Side-chain swaps in a minibinder against a gammaproteobacterial GTP-binding protein

The target is a GTP-binding protein from Gammaproteobacteria: MQLEKHTLVNDFPEHKHTIRHLKMNDNHFAKLFDEYNELASEIHSIEENGQPVADEYLESLKVRRVHLKDELFNLVIKTEDAL

The starting minibinder is: HSPRERERERERERERERRHRANRRTLRRRHRRFLRALRKVRRNGASPKNLRELKRAARKAIAAIADLGPAGTPAELRLARRISQQVRAVEAAQ

Predicted structure:
Amino acid sequence: MQLEKHTLVNDFPEHKHTIRHLKMNDNHFAKLFDEYNELASEIHSIEENGQPVADEYLESLKVRRVHLKDELFNLVIKTEDAL
Amino acid sequence: HSPRERERERERERERERRHRANRRTLRRRHRRFLRALRKVRRNGASPKNLRELKRAARKAIAAIADLGPAGTPAELRLARRISQQVRAVEAAQ
């Protein structure tokens, strides 16, 4: 359960050290990372508890999560490329 | 680890694989529908109705990418970005 809420590291294990470095040292990355986790938790809660939300609302949360994941990944790659 | 634990783990893995394949079929279908909606707007112009249909199709395709979860690839994340960029380009041309 806890590892599922931190899916970015699980998705990109080869970038684990860069992700942790940015989380600790870059306030912008840390904010986006926290937003990602909050969205993942909200989506999980809606789907696991069968909460009655409009399909469009749930879909919009998923769109935000995917774009945050893409942005976080691009920041990781940009950081590694600058080395 | 007991044989029963290994059997349960193998069944869970097979279920994850089936779900992943089903999710990718959904993504392919929704991406095609998005491309059709995009072509319609480019050919006929962005009426309020055509634009709403385009945005709905984009949202559904991107949500299908989100449903891939950890199995989603960087290429699929880039696809989500491209879909959003294409919708924004249509909006900017208005």

All the structures and binding effects here are computed predictions, not measurements.

1. A80T changes an alanine in the binder's third helix that only grazes the target's Val66 and His67. The predicted outcome for engagement of the target is a large loss, so the starting design remains the incumbent. The mutant cannot be placed reliably on the target, which leaves no new contacts to inspect. Threonine branches at its beta carbon, right beside the backbone, and there may be no room for that here.

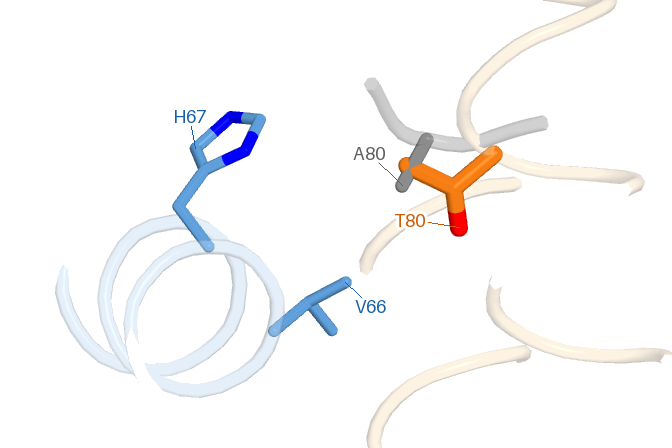
A80T is shown with the old side chain in gray, the new one in orange, and the target's Val66 and His67 in blue. The close-ups each come from a single predicted structure, whose polar contacts are dashed; the text counts only contacts that most of the models share.

2. A80L puts leucine at the same spot, where alanine brushes target Val66 and His67. The modelled consequence is weakened binding. Leu80 does pack against target Val66 and Asp70, and binder Leu77 reaches target Phe73, but binder Arg59 loses its salt bridges to target Glu56 and Glu59. The extra bulk may shift the binder, buying local packing at the cost of charge pairing elsewhere.

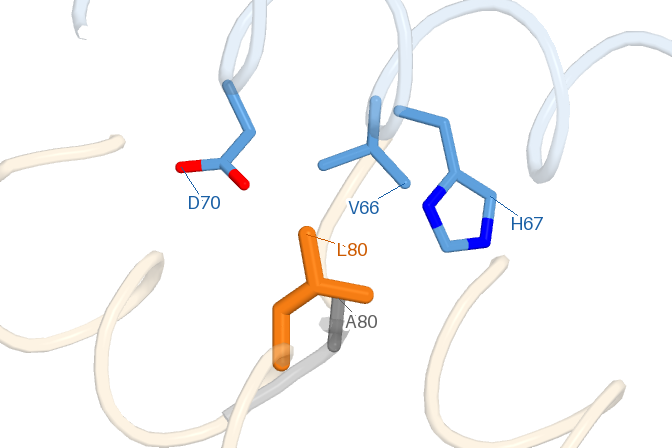
A80L is shown beside target Val66, His67 and Asp70.

3. R59E reverses the charge of an arginine in the binder's second helix, which packs against target Glu56 and Glu59 and forms salt bridges with them. This mutant's interface is predicted to bind worse than the incumbent's. No dependable bound arrangement emerges, but the likely problem is that a glutamate facing an acidic patch turns attraction into repulsion.

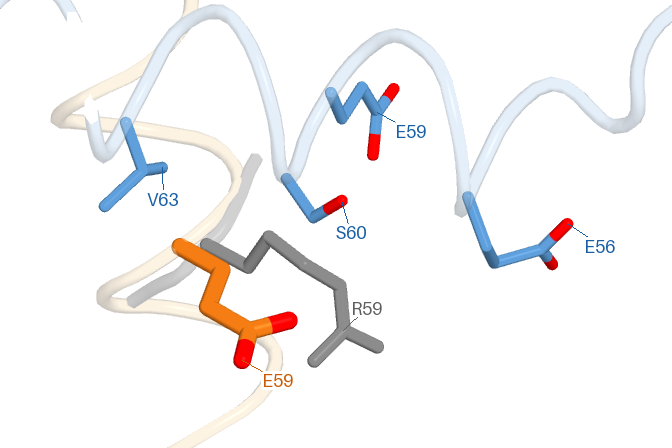
R59E is shown with target Glu56, Glu59, Ser60 and Val63.

4. A80Q replaces binder Ala80, with its faint contact to target Val66 and His67, with a flexible polar residue. The mutant is a weaker predicted hit than the incumbent. Gln80 rests on target Val66 and binder Leu77 gains target Phe73, while binder Arg59 lets go of target Glu56 and binder Ile62 comes off target His67. The resemblance to leucine suggests that added bulk disturbs the fit whether it is polar or greasy.

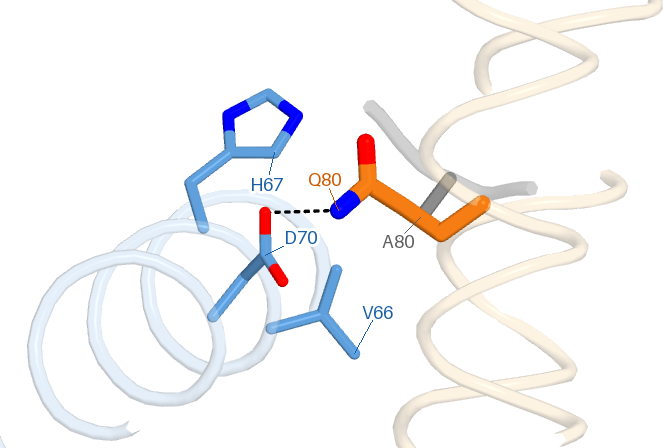
A80Q is shown beside target Val66, His67 and Asp70.

5. I65W puts tryptophan in the binder's second helix, where isoleucine just skims target Val66. For binding to the target, the computed result is a large loss relative to the incumbent. The mutant has no trustworthy docked position. The rigid indole may simply be too big, since a light contact need not mean there is an empty pocket to fill.

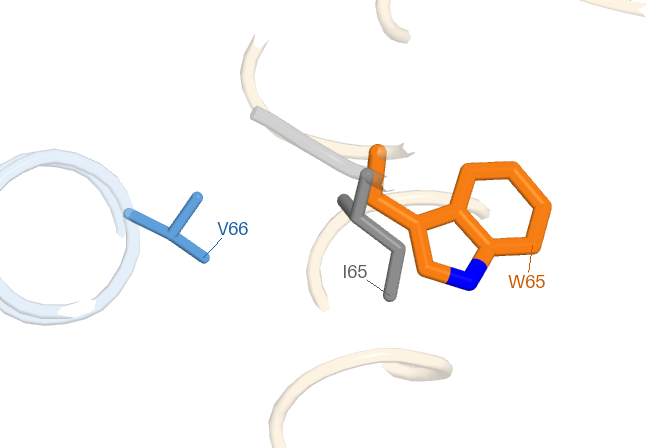
I65W is shown next to target Val66.

6. P70M changes the loop between the binder's second and third helices, where proline makes marginal contact with target Asp11. By prediction, the mutant should bind about as well as the incumbent, and it is not kept. Met70 lies against target Asn10 and Asp11, with a backbone hydrogen bond to the latter, while binder Ile62 loses its packing on target His67. The gains and the loss may offset each other.

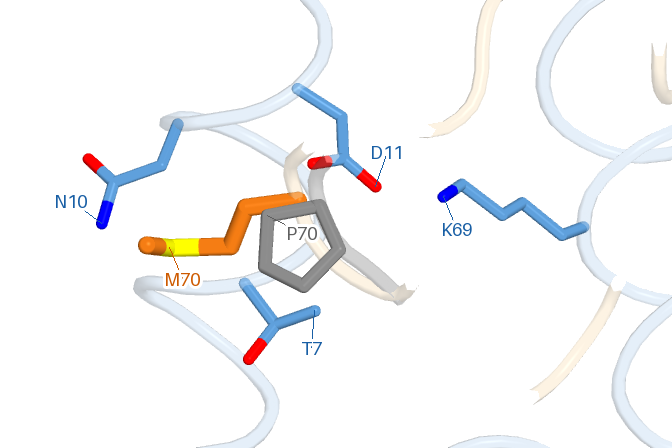
P70M is shown with target Thr7, Asn10, Asp11 and Lys69.

7. L77K swaps out a leucine in the binder's third helix that nestles against target Phe12, Lys69 and Asp70. The expected outcome for target engagement is a large loss. No convincing complex is modelled. Lysine might seem a good partner for target Asp70, but it would probably have to bury its charge near a phenyl ring and another lysine, in a spot better suited to hydrocarbon.

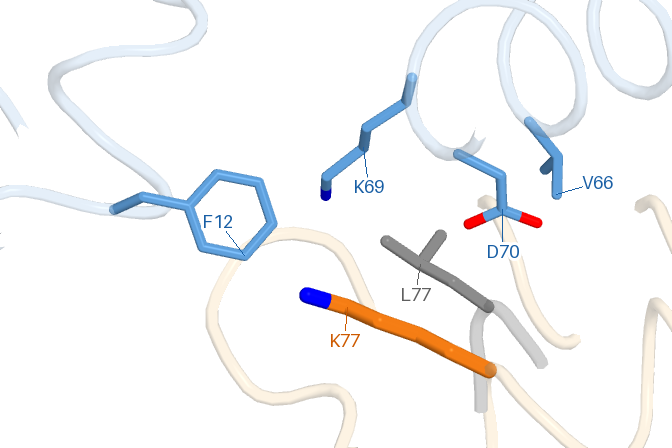
L77K is shown among target Phe12, Val66, Lys69 and Asp70.

8. A66V enlarges an alanine in the binder's second helix that sits against target Lys62. The predicted consequence is greatly weakened binding. The mutant's placement is too uncertain to read contacts from. One plausible reason is that valine's fork, so close to the backbone, crowds the target helix at this position.

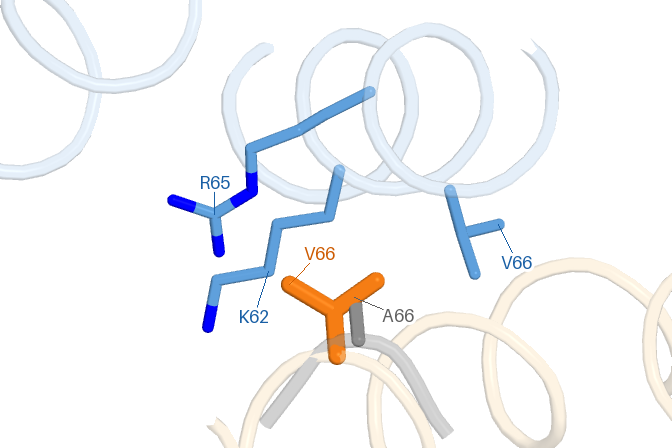
A66V is shown facing target Lys62, Arg65 and Val66.

9. P70S returns to the binder's loop proline, which only brushes target Asp11. This interface is predicted to bind better, and the mutant becomes the incumbent. Ser70 packs against target Asp11, and binder Arg56 gains a salt bridge to target Glu56. Methionine also removes the proline and reaches that aspartate without a net benefit, so serine's small size or polarity may be what helps the loop settle.

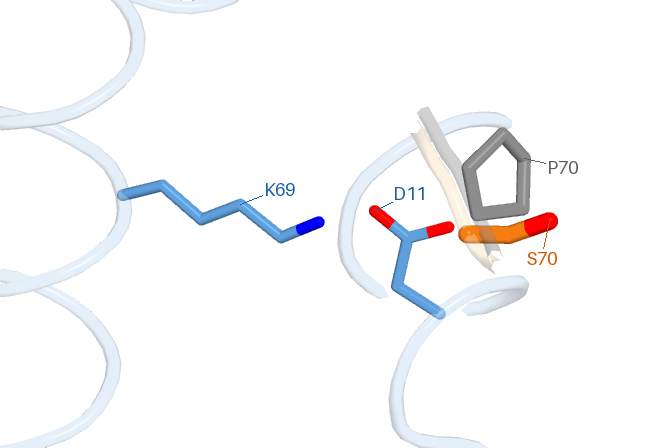
P70S is shown near target Asp11 and Lys69.

10. A63V, made on top of P70S, changes a second-helix alanine that rests on target Glu59 and Lys62. The mutant is a stronger predicted hit than the incumbent and takes its place. Val63 keeps the same partners, and binder Lys60 now packs against target Glu59. Meanwhile, binder Arg56 loses its salt bridge to target Glu56, binder Ala66 its backbone hydrogen bond to target Arg65, and binder Asp67 its packing on target Lys62. A snugger fit against the hydrocarbon stems of the target's charged side chains may outweigh those losses.

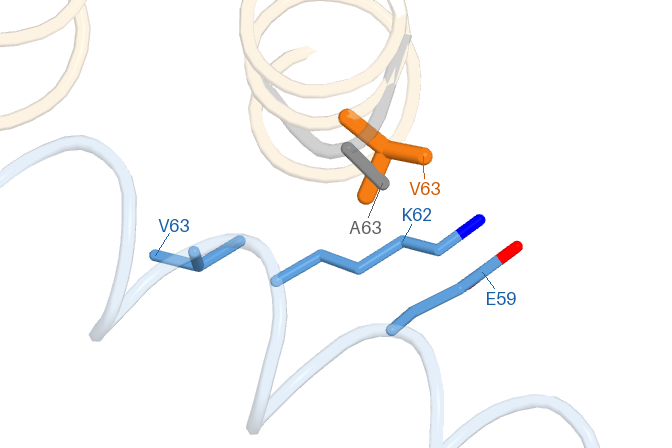
A63V is shown with target Glu59, Lys62 and Val63.

11. A89R adds a charge in the binder's third helix, at an alanine with no persistent target contact. For target binding, the computed result is rough parity with the incumbent, and the swap is not carried forward. Arg89 finds no steady partner either, which probably explains why. Binder Ser70 loses its packing on target Asp11 at no evident cost.

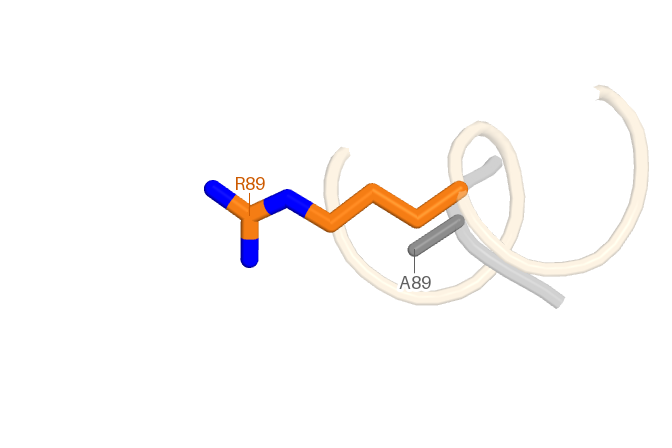
A89R is shown with no target residue close enough to draw.

12. R19F changes an arginine in the binder's first helix that leans on target Met1. The mutant is expected to bind about as tightly as the incumbent, which stays. Phe19 makes no lasting contact with the target, suggesting that the original touch at the end of the target chain contributes little.

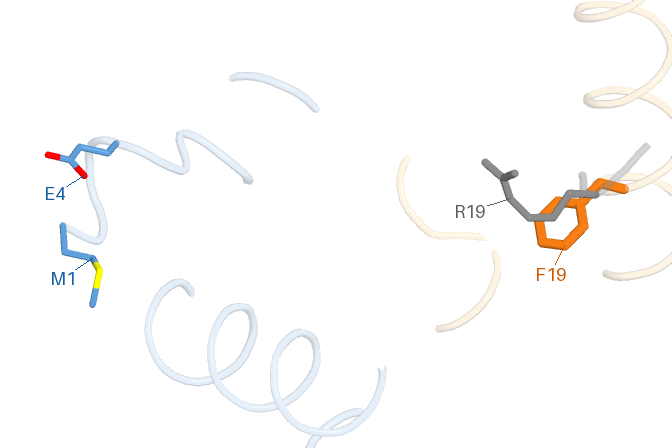
R19F is shown with target Met1 and Glu4.

13. R81Y replaces an arginine in the binder's third helix that forms a salt bridge with target Asp70. The predicted outcome for engagement is essentially no change, so arginine stays. Tyr81 only grazes target His67 and Asp70, but binder Arg78 takes up a salt bridge to that aspartate. Sitting about a helical turn away, it may cover for the missing charge.

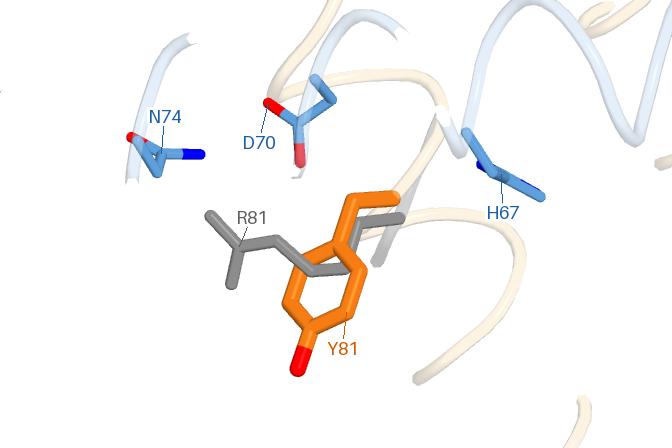
R81Y is shown beside target His67, Asp70 and Asn74.

14. A66D puts an acid at binder Ala66, which in the incumbent packs against target Lys62 and Val66. The modelled consequence is strengthened binding, and the swap joins P70S and A63V in the new incumbent. Asp66 gives up the packing on target Val66, stays against target Lys62 and forms a salt bridge with target Arg65. Valine is of similar size and fares badly here, so the likely advantage is a complementary charge on a side chain with no beta branch.

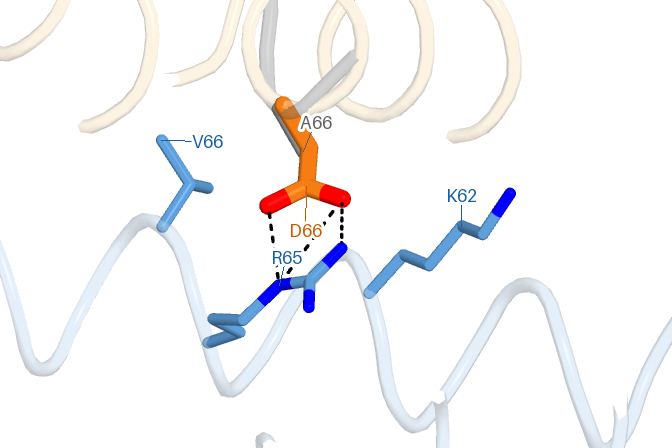
A66D is shown facing target Lys62, Arg65 and Val66.

15. I62L moves the branch point of a side chain in the binder's second helix that lies on target Val63 and Val66. The interface is predicted to bind much the same, and the incumbent holds. Leu62 keeps those partners and adds target His67. Binder Asp66 also packs against target Arg65, binder Leu77 meets target Phe73, and binder Arg81 hydrogen-bonds to target Asn74. The contacts do not explain why these additions bring no gain.

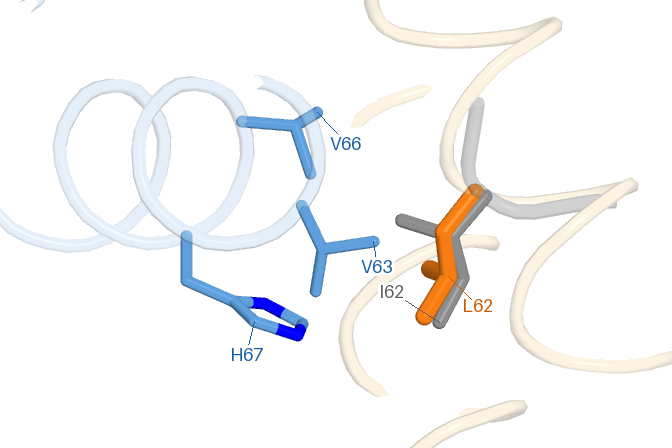
I62L is shown with target Val63, Val66 and His67.

16. V63Q trades binder Val63, seated on target Glu59 and Lys62, for a longer, polar residue. The mutant is a far weaker predicted hit than the incumbent. Gln63 holds on to target Lys62 but no longer packs against target Glu59, although binder Arg59 gains contact with target Val63. Taken with alanine and valine, this suggests the position needs a compact hydrophobic group that spans the glutamate and lysine stems.

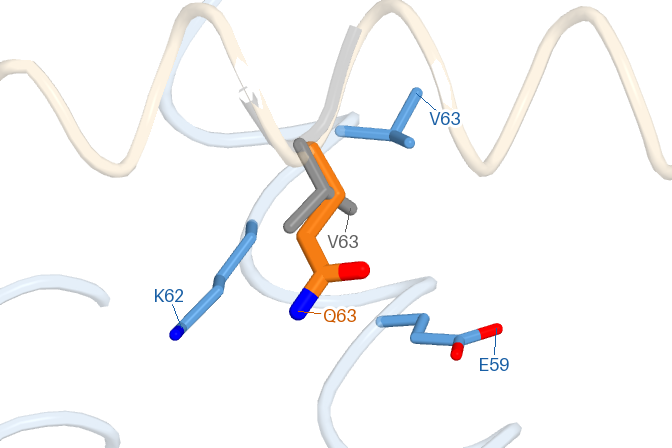
V63Q is shown with target Glu59, Lys62 and Val63.

17. L38A trims a leucine in the binder's first helix that has no regular contact with the target. The computed result for binding is about level with the incumbent, so leucine is retained. Ala38 is likewise out of contact, which probably accounts for the result, though this does not tell us whether the binder's own stability is affected.

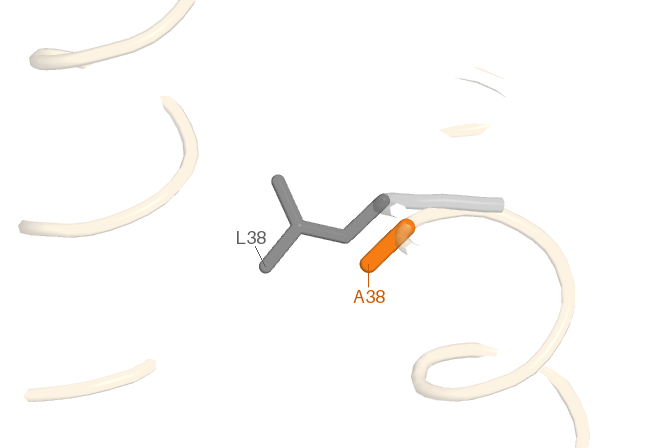
L38A is shown with no target residue near enough to draw.

The best design overall carries A63V, A66D and P70S. It is predicted to bind far better than the starting design, and its interface is modelled with confidence.

Its sequence is: HSPRERERERERERERERRHRANRRTLRRRHRRFLRALRKVRRNGASPKNLRELKRAARKAIVAIDDLGSAGTPAELRLARRISQQVRAVEAAQ

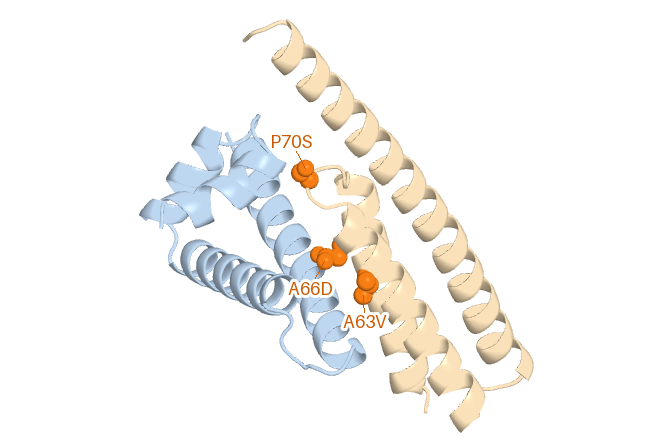
The whole final complex is shown with the target in pale blue, the binder in pale orange, and the side chains that differ from the start as orange spheres.

The predictions favor a binder that follows the changing charge along the target helix. Binder Arg59 pairs with target Glu56 and Glu59, and binder Lys60 joins it at the latter, so these positions suit basic residues. Further along, acids are favored, with binder Asp67 meeting target Lys62 and binder Asp66 meeting target Arg65. Target Asp70 then takes an arginine, from binder position 81 or, apparently just as well, 78.

Among those charges, the favored packing is compact and hydrophobic. That means valine at binder position 63, isoleucine or leucine at 62 over target Val63 and Val66, and leucine at binder position 77 against target Lys69 and Asp70. Binder Ile65 and Ala80 also close around target Val66, and alanine beats every replacement tried at 80. In the binder's loop, serine is the preferred residue at 70, beside target Asp11. The remaining contacts are untested by swaps: binder Gly69 makes a backbone hydrogen bond to target Lys69, binder Pro74 rests on target Phe73, and binder Ser84 hydrogen-bonds to target His67.

On the binder, the predictions argue against an acid at 59, glutamine at 63, tryptophan at 65, valine at 66, lysine at 77 and extra bulk at 80. The swaps at 19, 38 and 89 make little difference. Matching shape and charge position by position appears to count for more than simply adding contacts.